The starting design was an antibody Fv seated against a toxin from Aurantimonas sp. 22II-16-19i, with heavy-chain CDR-H1 lying across strands of the target and the light chain reaching a neighbouring helix and loops. Every structure and binding effect here was computed, not measured.

Target (possibly one domain of the toxin): MKIAWSDEKDAILKQQYGFGFDRVVVALSAERLLDERAHPNRVRYPHQYQWIVEIDGYAWVVPFVRRADGVFFKTMYPSRKATKHYLESRK

Starting Fv, numbered sequentially along each chain: VH: EVQLVESGGGLVQPGGSLRLSCAASGYTSIILAIHWVRQAPGKGLEWVARVNNLINETSYNQKFKGRFTLSVDNSKNTAYLQMNSLRAEDTAVYYCARNDPRWWGQGTLVTVSS VL: DIQMTQSPSSLSASVGDRVTITCRSSQSILGSDGKNYLHWYQQKPGKAPKLLIYTADRLQSGVPSRFSGSGSGTDFTLTISSLQPEDFATYFCSQSYSEPTTFGQGTKVEIK

Structure prediction before any mutation:
Amino acid sequence: MKIAWSDEKDAILKQQYGFGFDRVVVALSAERLLDERAHPNRVRYPHQYQWIVEIDGYAWVVPFVRRADGVFFKTMYPSRKATKHYLESRK
Amino acid sequence: EVQLVESGGGLVQPGGSLRLSCAASGYTSIILAIHWVRQAPGKGLEWVARVNNLINETSYNQKFKGRFTLSVDNSKNTAYLQMNSLRAEDTAVYYCARNDPRWWGQGTLVTVSS
Amino acid sequence: DIQMTQSPSSLSASVGDRVTITCRSSQSILGSDGKNYLHWYQQKPGKAPKLLIYTADRLQSGVPSRFSGSGSGTDFTLTISSLQPEDFATYFCSQSYSEPTTFGQGTKVEIK
Repeated sequence: MKIAWSDEKDAILKQQYGFGFDRVVVALSAERLLDERAHPNRVRYPHQYQWIVEIDGYAWVVPFVRRADGVFFKTMYPSRKATKHYLESRK
Repeated sequence: EVQLVESGGGLVQPGGSLRLSCAASGYTSIILAIHWVRQAPGKGLEWVARVNNLINETSYNQKFKGRFTLSVDNSKNTAYLQMNSLRAEDTAVYYCARNDPRWWGQGTLVTVSS
Repeated sequence: DIQMTQSPSSLSASVGDRVTITCRSSQSILGSDGKNYLHWYQQKPGKAPKLLIYTADRLQSGVPSRFSGSGSGTDFTLTISSLQPEDFATYFCSQSYSEPTTFGQGTKVEIK
């Protein structure tokens, strides 16, 4: 399948986090997908979906849209809430 | 909520062929990785094949000696298991599953009998 | 191939009991990333397996907190802290460290 993103957004992410969308592809190829969901703001983003992906021990939220033969990544950001929910053992 | 639905199982004679389908549905319905795993009646689980759809890489349990072929149709969000030269010992419920496997379908029964 | 051996093959227990199931791999399944590629599944008659625990000790979303996993390398344990009526099922471990993916023979948990 085809995966695409904005080169401008990727550059912003690399400045902000030290890496960009290519790390999402690496993590997905290593079967680090933790969950899939519709975007929680369905009124504003009715066609966006989210992958929850593990990168370097943290959960990252990756909003995307579908295309006929793949996906387009919109952005990515780390989530403390998702990290607690998906990656921390319960006691 | 992600769902996988297998179909295409049924009764087939030895030496016959059958194509199983695994349709992804739910929020994204995008196929990233799919496993096929089978369970013979009263037996344990046996891994059949996996596809990594991101890099177009497939791998197979060598036990099946190239008799089975896994493919993905992204326009239909469906994975296929083509099974050829079927034998009685191939009788099983065939499951598709995502990731390691994380999400399993309901299974489809394949019966190979004269 | 990596062989997965479960113990016991079956057990009888009452509601409220603490249940422990073990799984041993024929070689280490601890990856260079520090993760144990060991997963636990529950299967009820006529149903598909359901993931409970992934990478040895992480609880799958929607699975009750009475389920927990532990262990590293070759020796792993699934624990049910207080058995409930819906927990009577067969439990399988699996490894995804190396292909072919392999499964334990299963442990049947029956009502006493």

Here's my read on the first candidate, heavy-chain p.Tyr27Thr: probably no real difference in predicted affinity. This CDR-H1 tyrosine had rested against target Glu36, Arg37, Ala38 and Tyr49. Threonine kept all but Glu36, so the ring seemed dispensable. The starting design remained the reference, meaning the best design so far.

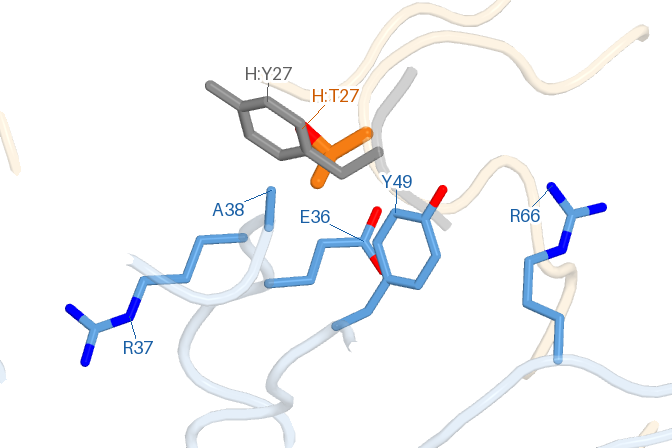
Heavy-chain p.Tyr27Thr near target Glu36, Arg37, Ala38 and Tyr49, with the old side chain gray, the new one orange and target residues blue. Only one of the repeated predictions is pictured each time, with dashes for its possible hydrogen bonds; the text goes by what most predictions agree on, which may be fewer bonds.

Per the model, binding after heavy-chain p.Ser29Gln and p.Ile30Glu fell far below the reference. Ser29 had only grazed target Arg66, whereas Ile30 had nestled against Met1, Trp51, Arg66 and Val71. The variant could not be placed reliably, so its contacts were unknown. Putting a charge into that largely hydrophobic patch was a plausible cause, though neither substitution was tested alone.

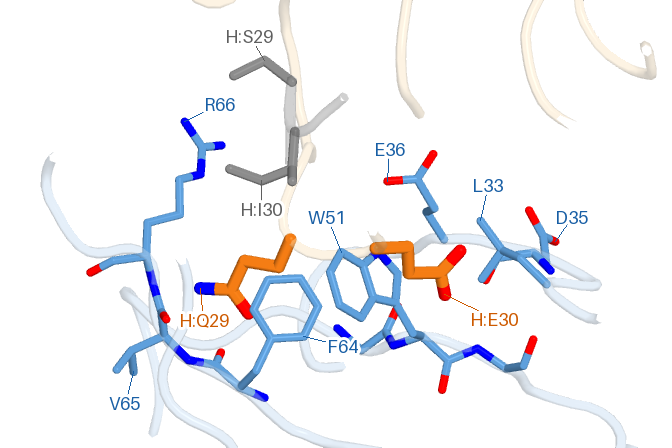
Heavy-chain p.Ser29Gln and p.Ile30Glu, laid onto the earlier pose, near target Trp51, Phe64 and Arg66.

Carrying heavy-chain p.Ala33Val, the binder was predicted to bind better than the reference. Alanine at this CDR-H1 position had hardly reached target Glu31, while valine packed against it. The added methyl groups probably filled a small gap, since even glutamate offers a nonpolar stem. This candidate became the reference.

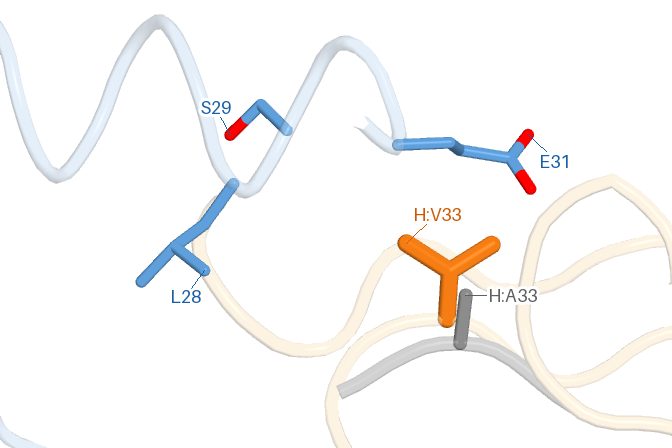
Heavy-chain p.Ala33Val near target Leu28, Ser29 and Glu31.

My read on heavy-chain p.Tyr27Ile with light-chain p.Tyr54Phe: probably a gain in predicted affinity. Ile27 held on to target Arg37 and Tyr49 but let go of Ala38. In the light-chain framework, removing the hydroxyl traded a hydrogen bond to the target Tyr86 backbone for packing on Leu34 and Leu87, natural partners for a nonpolar ring. New hydrogen bonds also linked heavy-chain Arg102 to the target Leu33 backbone, light-chain Ser61 to target His85, and the backbones of light-chain Asp57 and target Arg90. The credit could not be divided, and both substitutions were carried forward.

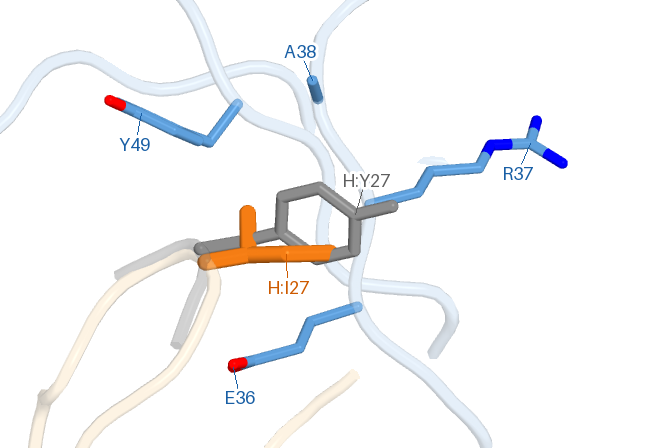
Heavy-chain p.Tyr27Ile near target Glu36, Arg37, Ala38 and Tyr49.

Modelled binding after heavy-chain p.Thr28Trp moved neither up nor down. Threonine had hydrogen-bonded to target Glu36 and packed on it and Tyr49, while tryptophan kept only Tyr49. A backbone hydrogen bond to target Arg66 shifted from heavy-chain position 28 to Ile27, suggesting that the loop adjusted to the bulk. Thr28 stayed.

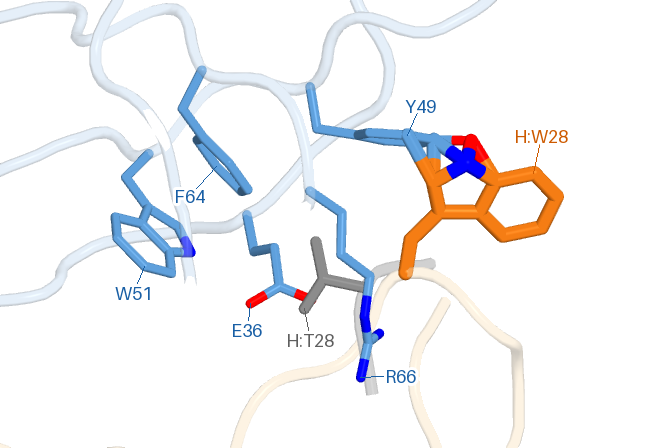
Heavy-chain p.Thr28Trp near target Glu36, Tyr49 and Arg66.

With heavy-chain p.Gly26Tyr, the binder was expected to bind better than the reference. Glycine had made no lasting contact, but tyrosine lay against target Glu36, and neighbouring heavy-chain Ile27 picked up target Glu36 and Ala38. I would infer that the ring both covered unused surface and helped seat CDR-H1. Tyr26 joined the reference.

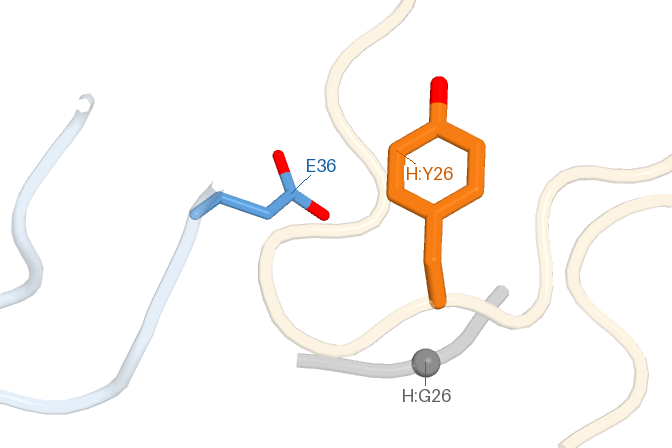
Heavy-chain p.Gly26Tyr beside target Glu36.

Here's my read on heavy-chain p.Asn99Glu with light-chain p.Arg58Gln: probably no real change in computed affinity. In CDR-H3, Glu99 still touched target Glu31, but merely packed on Leu33 where asparagine had hydrogen-bonded to its backbone. In CDR-L2, Gln58 gave up arginine's salt bridge to target Glu54, stayed against Leu87 and bonded to its backbone. Heavy-chain Arg50 also gained a salt bridge to target Glu31. Gains and losses may have cancelled, and neither substitution was kept.

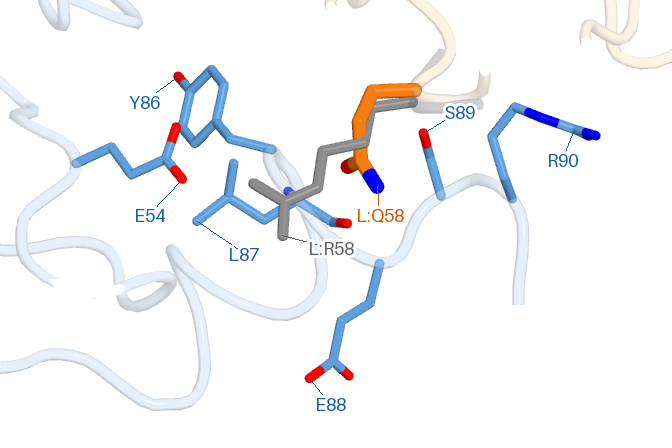
Light-chain p.Arg58Gln near target Glu54 and Leu87.

Per the model, binding after heavy-chain p.Leu54Ile and light-chain p.Tyr37Asp moved upward. In CDR-H2, position 54 exchanged target Ile3 for Ser29 while keeping Leu28, and heavy-chain Asn52 gained a hydrogen bond to target Ser29. In CDR-L1, tyrosine's hydrogen bond to target Arg32 became a salt bridge from aspartate. That charge pairing was an appealing explanation, but it was never isolated. Both substitutions entered the reference.

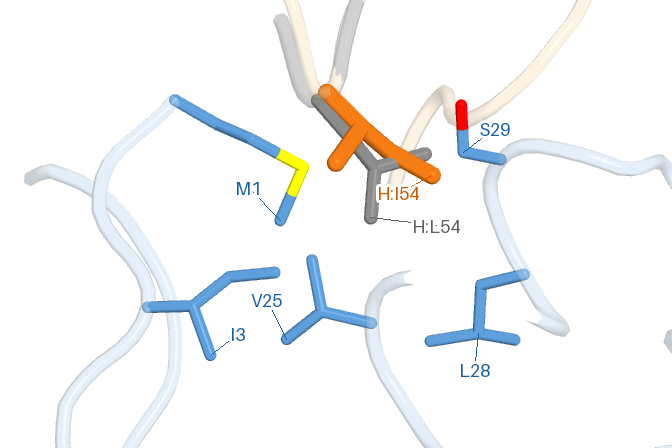
Heavy-chain p.Leu54Ile near target Ile3, Leu28 and Ser29.

Carrying heavy-chain p.Arg50Pro, the binder was predicted to bind far worse than the reference. Arginine had only brushed target Glu31, and proline had no stable contact, which hardly explained so large a drop. Proline may have distorted the strand entering CDR-H2, as heavy-chain Asn52 lost its bond to the target Ser29 backbone. Removing a positive charge near target Glu31 may also have mattered.

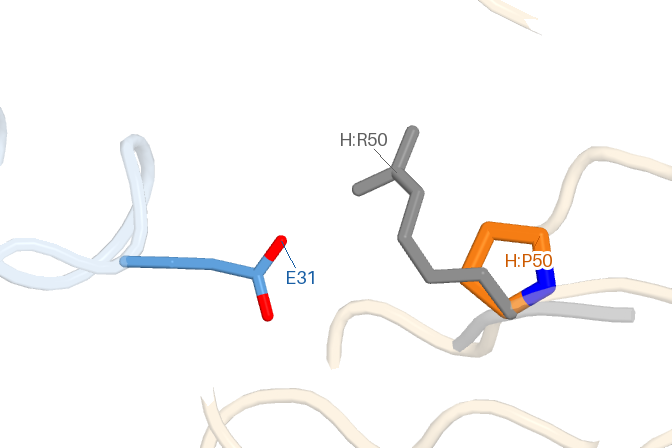
Heavy-chain p.Arg50Pro near target Glu31.

My read on heavy-chain p.Ile54Met with p.Ile55Thr: probably a loss in predicted affinity. Methionine reached target Ile3 as well as Leu28 and Ser29, while position 55 only skimmed Ser29 before and after. However, heavy-chain Asn52 lost its hydrogen bond to the target Ser29 backbone. The extra reach may have come at the expense of CDR-H2's fit, though either substitution could have been responsible.

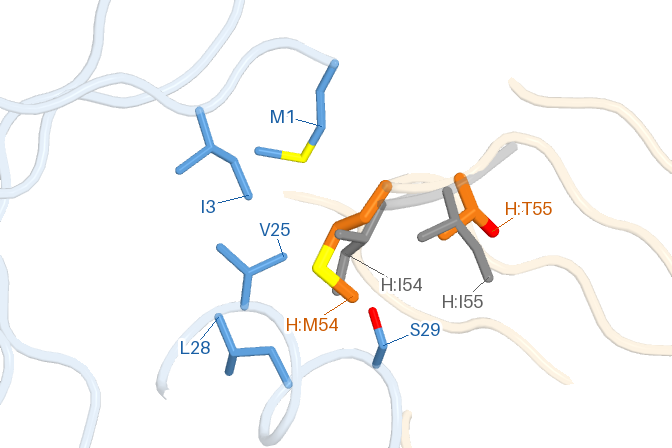
Heavy-chain p.Ile54Met and p.Ile55Thr near target Ile3, Leu28 and Ser29.

Computed binding after heavy-chain p.Leu32Met stayed level with the reference. Leucine in CDR-H1 had packed on target Met1 and Trp51. Methionine kept Trp51 and swapped Met1 for Leu28 and Leu33, apparently exchanging one set of greasy neighbours for an equally useful one. Leu32 was retained.

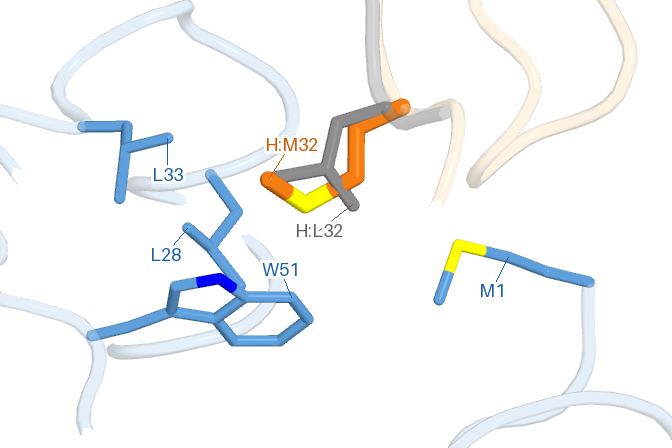
Heavy-chain p.Leu32Met among target Met1, Leu28, Leu33 and Trp51.

With heavy-chain p.Asn53Leu, the binder was expected to bind worse than the reference. Asn53 had shared a backbone-to-backbone hydrogen bond with target Met1, which leucine scarcely touched, and heavy-chain Asn52 lost a bond to target Ser29. A side chain can influence backbone bonds through loop shape, and asparagine may have suited this CDR-H2 turn better.

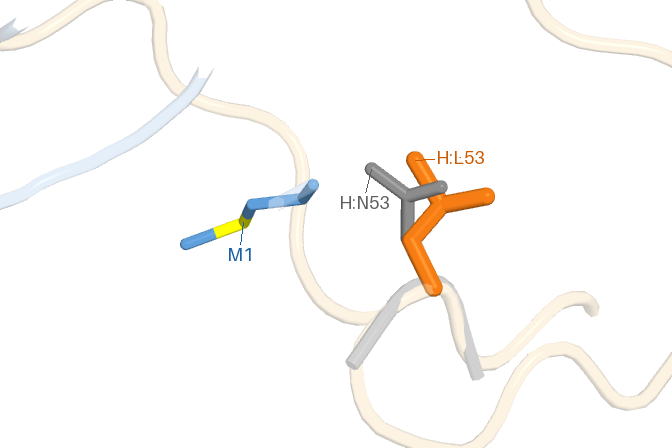
Heavy-chain p.Asn53Leu beside target Met1.

Here's my read on heavy-chain p.Asn53Asp with light-chain p.Phe54Tyr: probably a large loss in predicted affinity. Asp53 preserved the backbone bond to target Met1 and added a side-chain bond to that backbone. The restored Tyr54 regained its bond to the target Tyr86 backbone and kept Leu34, but left Leu87. Light-chain Ser61 also lost target His85, and heavy-chain Arg102 lost target Leu34. This fitted a preference for phenylalanine, although the new charge on Asp53 could have contributed.

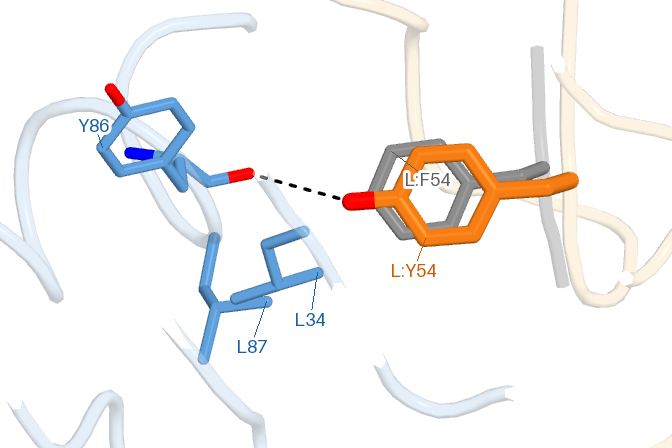
Light-chain p.Phe54Tyr near target Leu34, Tyr86 and Leu87.

Per the model, binding after heavy-chain p.Leu32Tyr and light-chain p.Lys35His dropped steeply. Tyr32 abandoned target Met1 and Trp51 for Leu28 and Leu33, bonding to the Leu28 backbone. In CDR-L1, His35 escaped lysine's like-charge proximity to target Arg32 but reduced the Glu54 salt bridge to a hydrogen bond. Heavy-chain His35 and Asn52 also lost bonds to target Glu31 and Ser29, respectively. Since the tolerated methionine had kept Trp51, losing that contact was one suspect, and the lost salt bridge another.

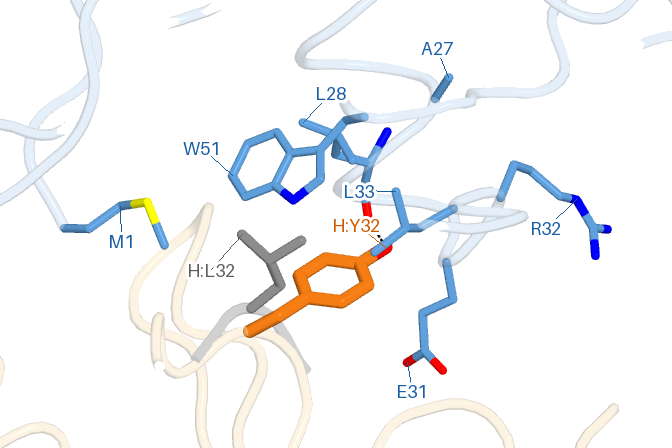
Heavy-chain p.Leu32Tyr near target Met1, Leu28, Leu33 and Trp51.

Carrying heavy-chain p.His35Phe and p.Asn56Leu, the binder was predicted to bind worse than the reference. His35 had hydrogen-bonded to target Glu31, whereas phenylalanine could only lean on it. Position 56 in CDR-H2 remained at the fringe of target Met1. Depriving a carboxylate of its partner seemed the likelier cause, though the pair was not separated.

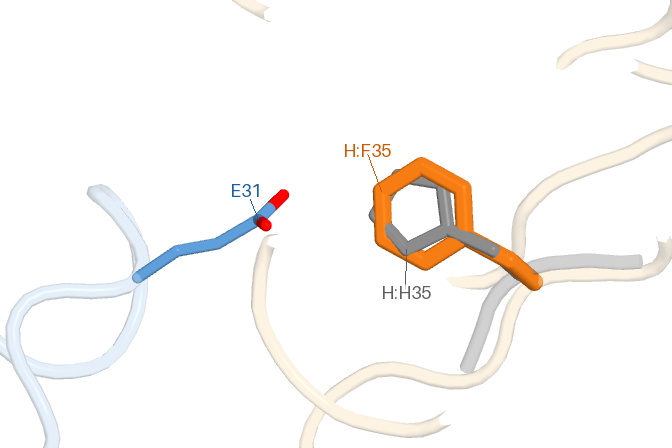
Heavy-chain p.His35Phe beside target Glu31.

My read on heavy-chain p.Arg98Tyr: probably a loss in computed affinity. The CDR-H3 arginine had formed a salt bridge with target Glu36, while tyrosine packed on Leu33 instead. Heavy-chain Asp100 lost its backbone bond to target Glu31, although heavy-chain Asn99 gained bonds to the target backbone nearby. The new contacts apparently could not replace the charge pair, and Arg98 stayed.

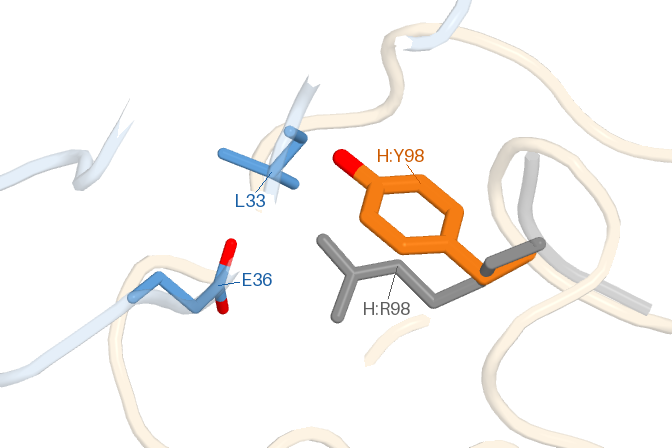
Heavy-chain p.Arg98Tyr near target Leu33 and Glu36.

The best design overall carried heavy-chain p.Gly26Tyr, p.Tyr27Ile, p.Ala33Val and p.Leu54Ile, with light-chain p.Tyr37Asp and p.Tyr54Phe. It was predicted to bind far better than the start, with a confidently modelled interface.

Final Fv: VH: EVQLVESGGGLVQPGGSLRLSCAASYITSIILVIHWVRQAPGKGLEWVARVNNIINETSYNQKFKGRFTLSVDNSKNTAYLQMNSLRAEDTAVYYCARNDPRWWGQGTLVTVSS VL: DIQMTQSPSSLSASVGDRVTITCRSSQSILGSDGKNDLHWYQQKPGKAPKLLIFTADRLQSGVPSRFSGSGSGTDFTLTISSLQPEDFATYFCSQSYSEPTTFGQGTKVEIK

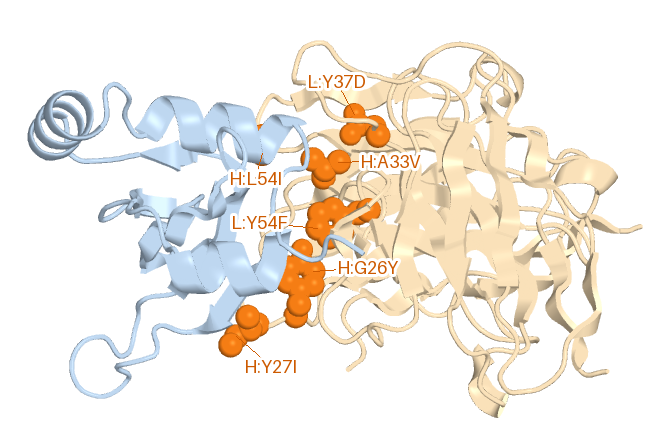
The final complex, with the target pale blue, the binder pale orange and side chains that differ from the start as orange spheres.

For this target, the predictions favored covering its acidic residues while keeping their polar partners. Target Glu36 took packing from heavy-chain Tyr26 and a salt bridge from heavy-chain Arg98, while target Glu31 took packing from heavy-chain Val33 and a hydrogen bond from heavy-chain His35. Nonpolar patches suited nonpolar side chains: heavy-chain Ile30 and leucine or methionine at 32 against target Trp51, heavy-chain Ile54 against target Leu28, and light-chain Phe54 against target Leu34 and Leu87. Heavy-chain Asn52 and Asn53 tied CDR-H2 to target Ser29 and Met1, and light-chain Asp33 and Asp37 complemented target Arg32. Heavy-chain positions 27 and 28 were more forgiving.

The clearest things to avoid in the heavy chain were proline at 50, leucine at 53 and tyrosine in place of Arg98. On evidence from paired substitutions only, the predictions also argued against a charge at heavy-chain 30, aromatic replacements for heavy-chain Leu32 or His35, losing light-chain Lys35, and restoring the hydroxyl at light-chain 54.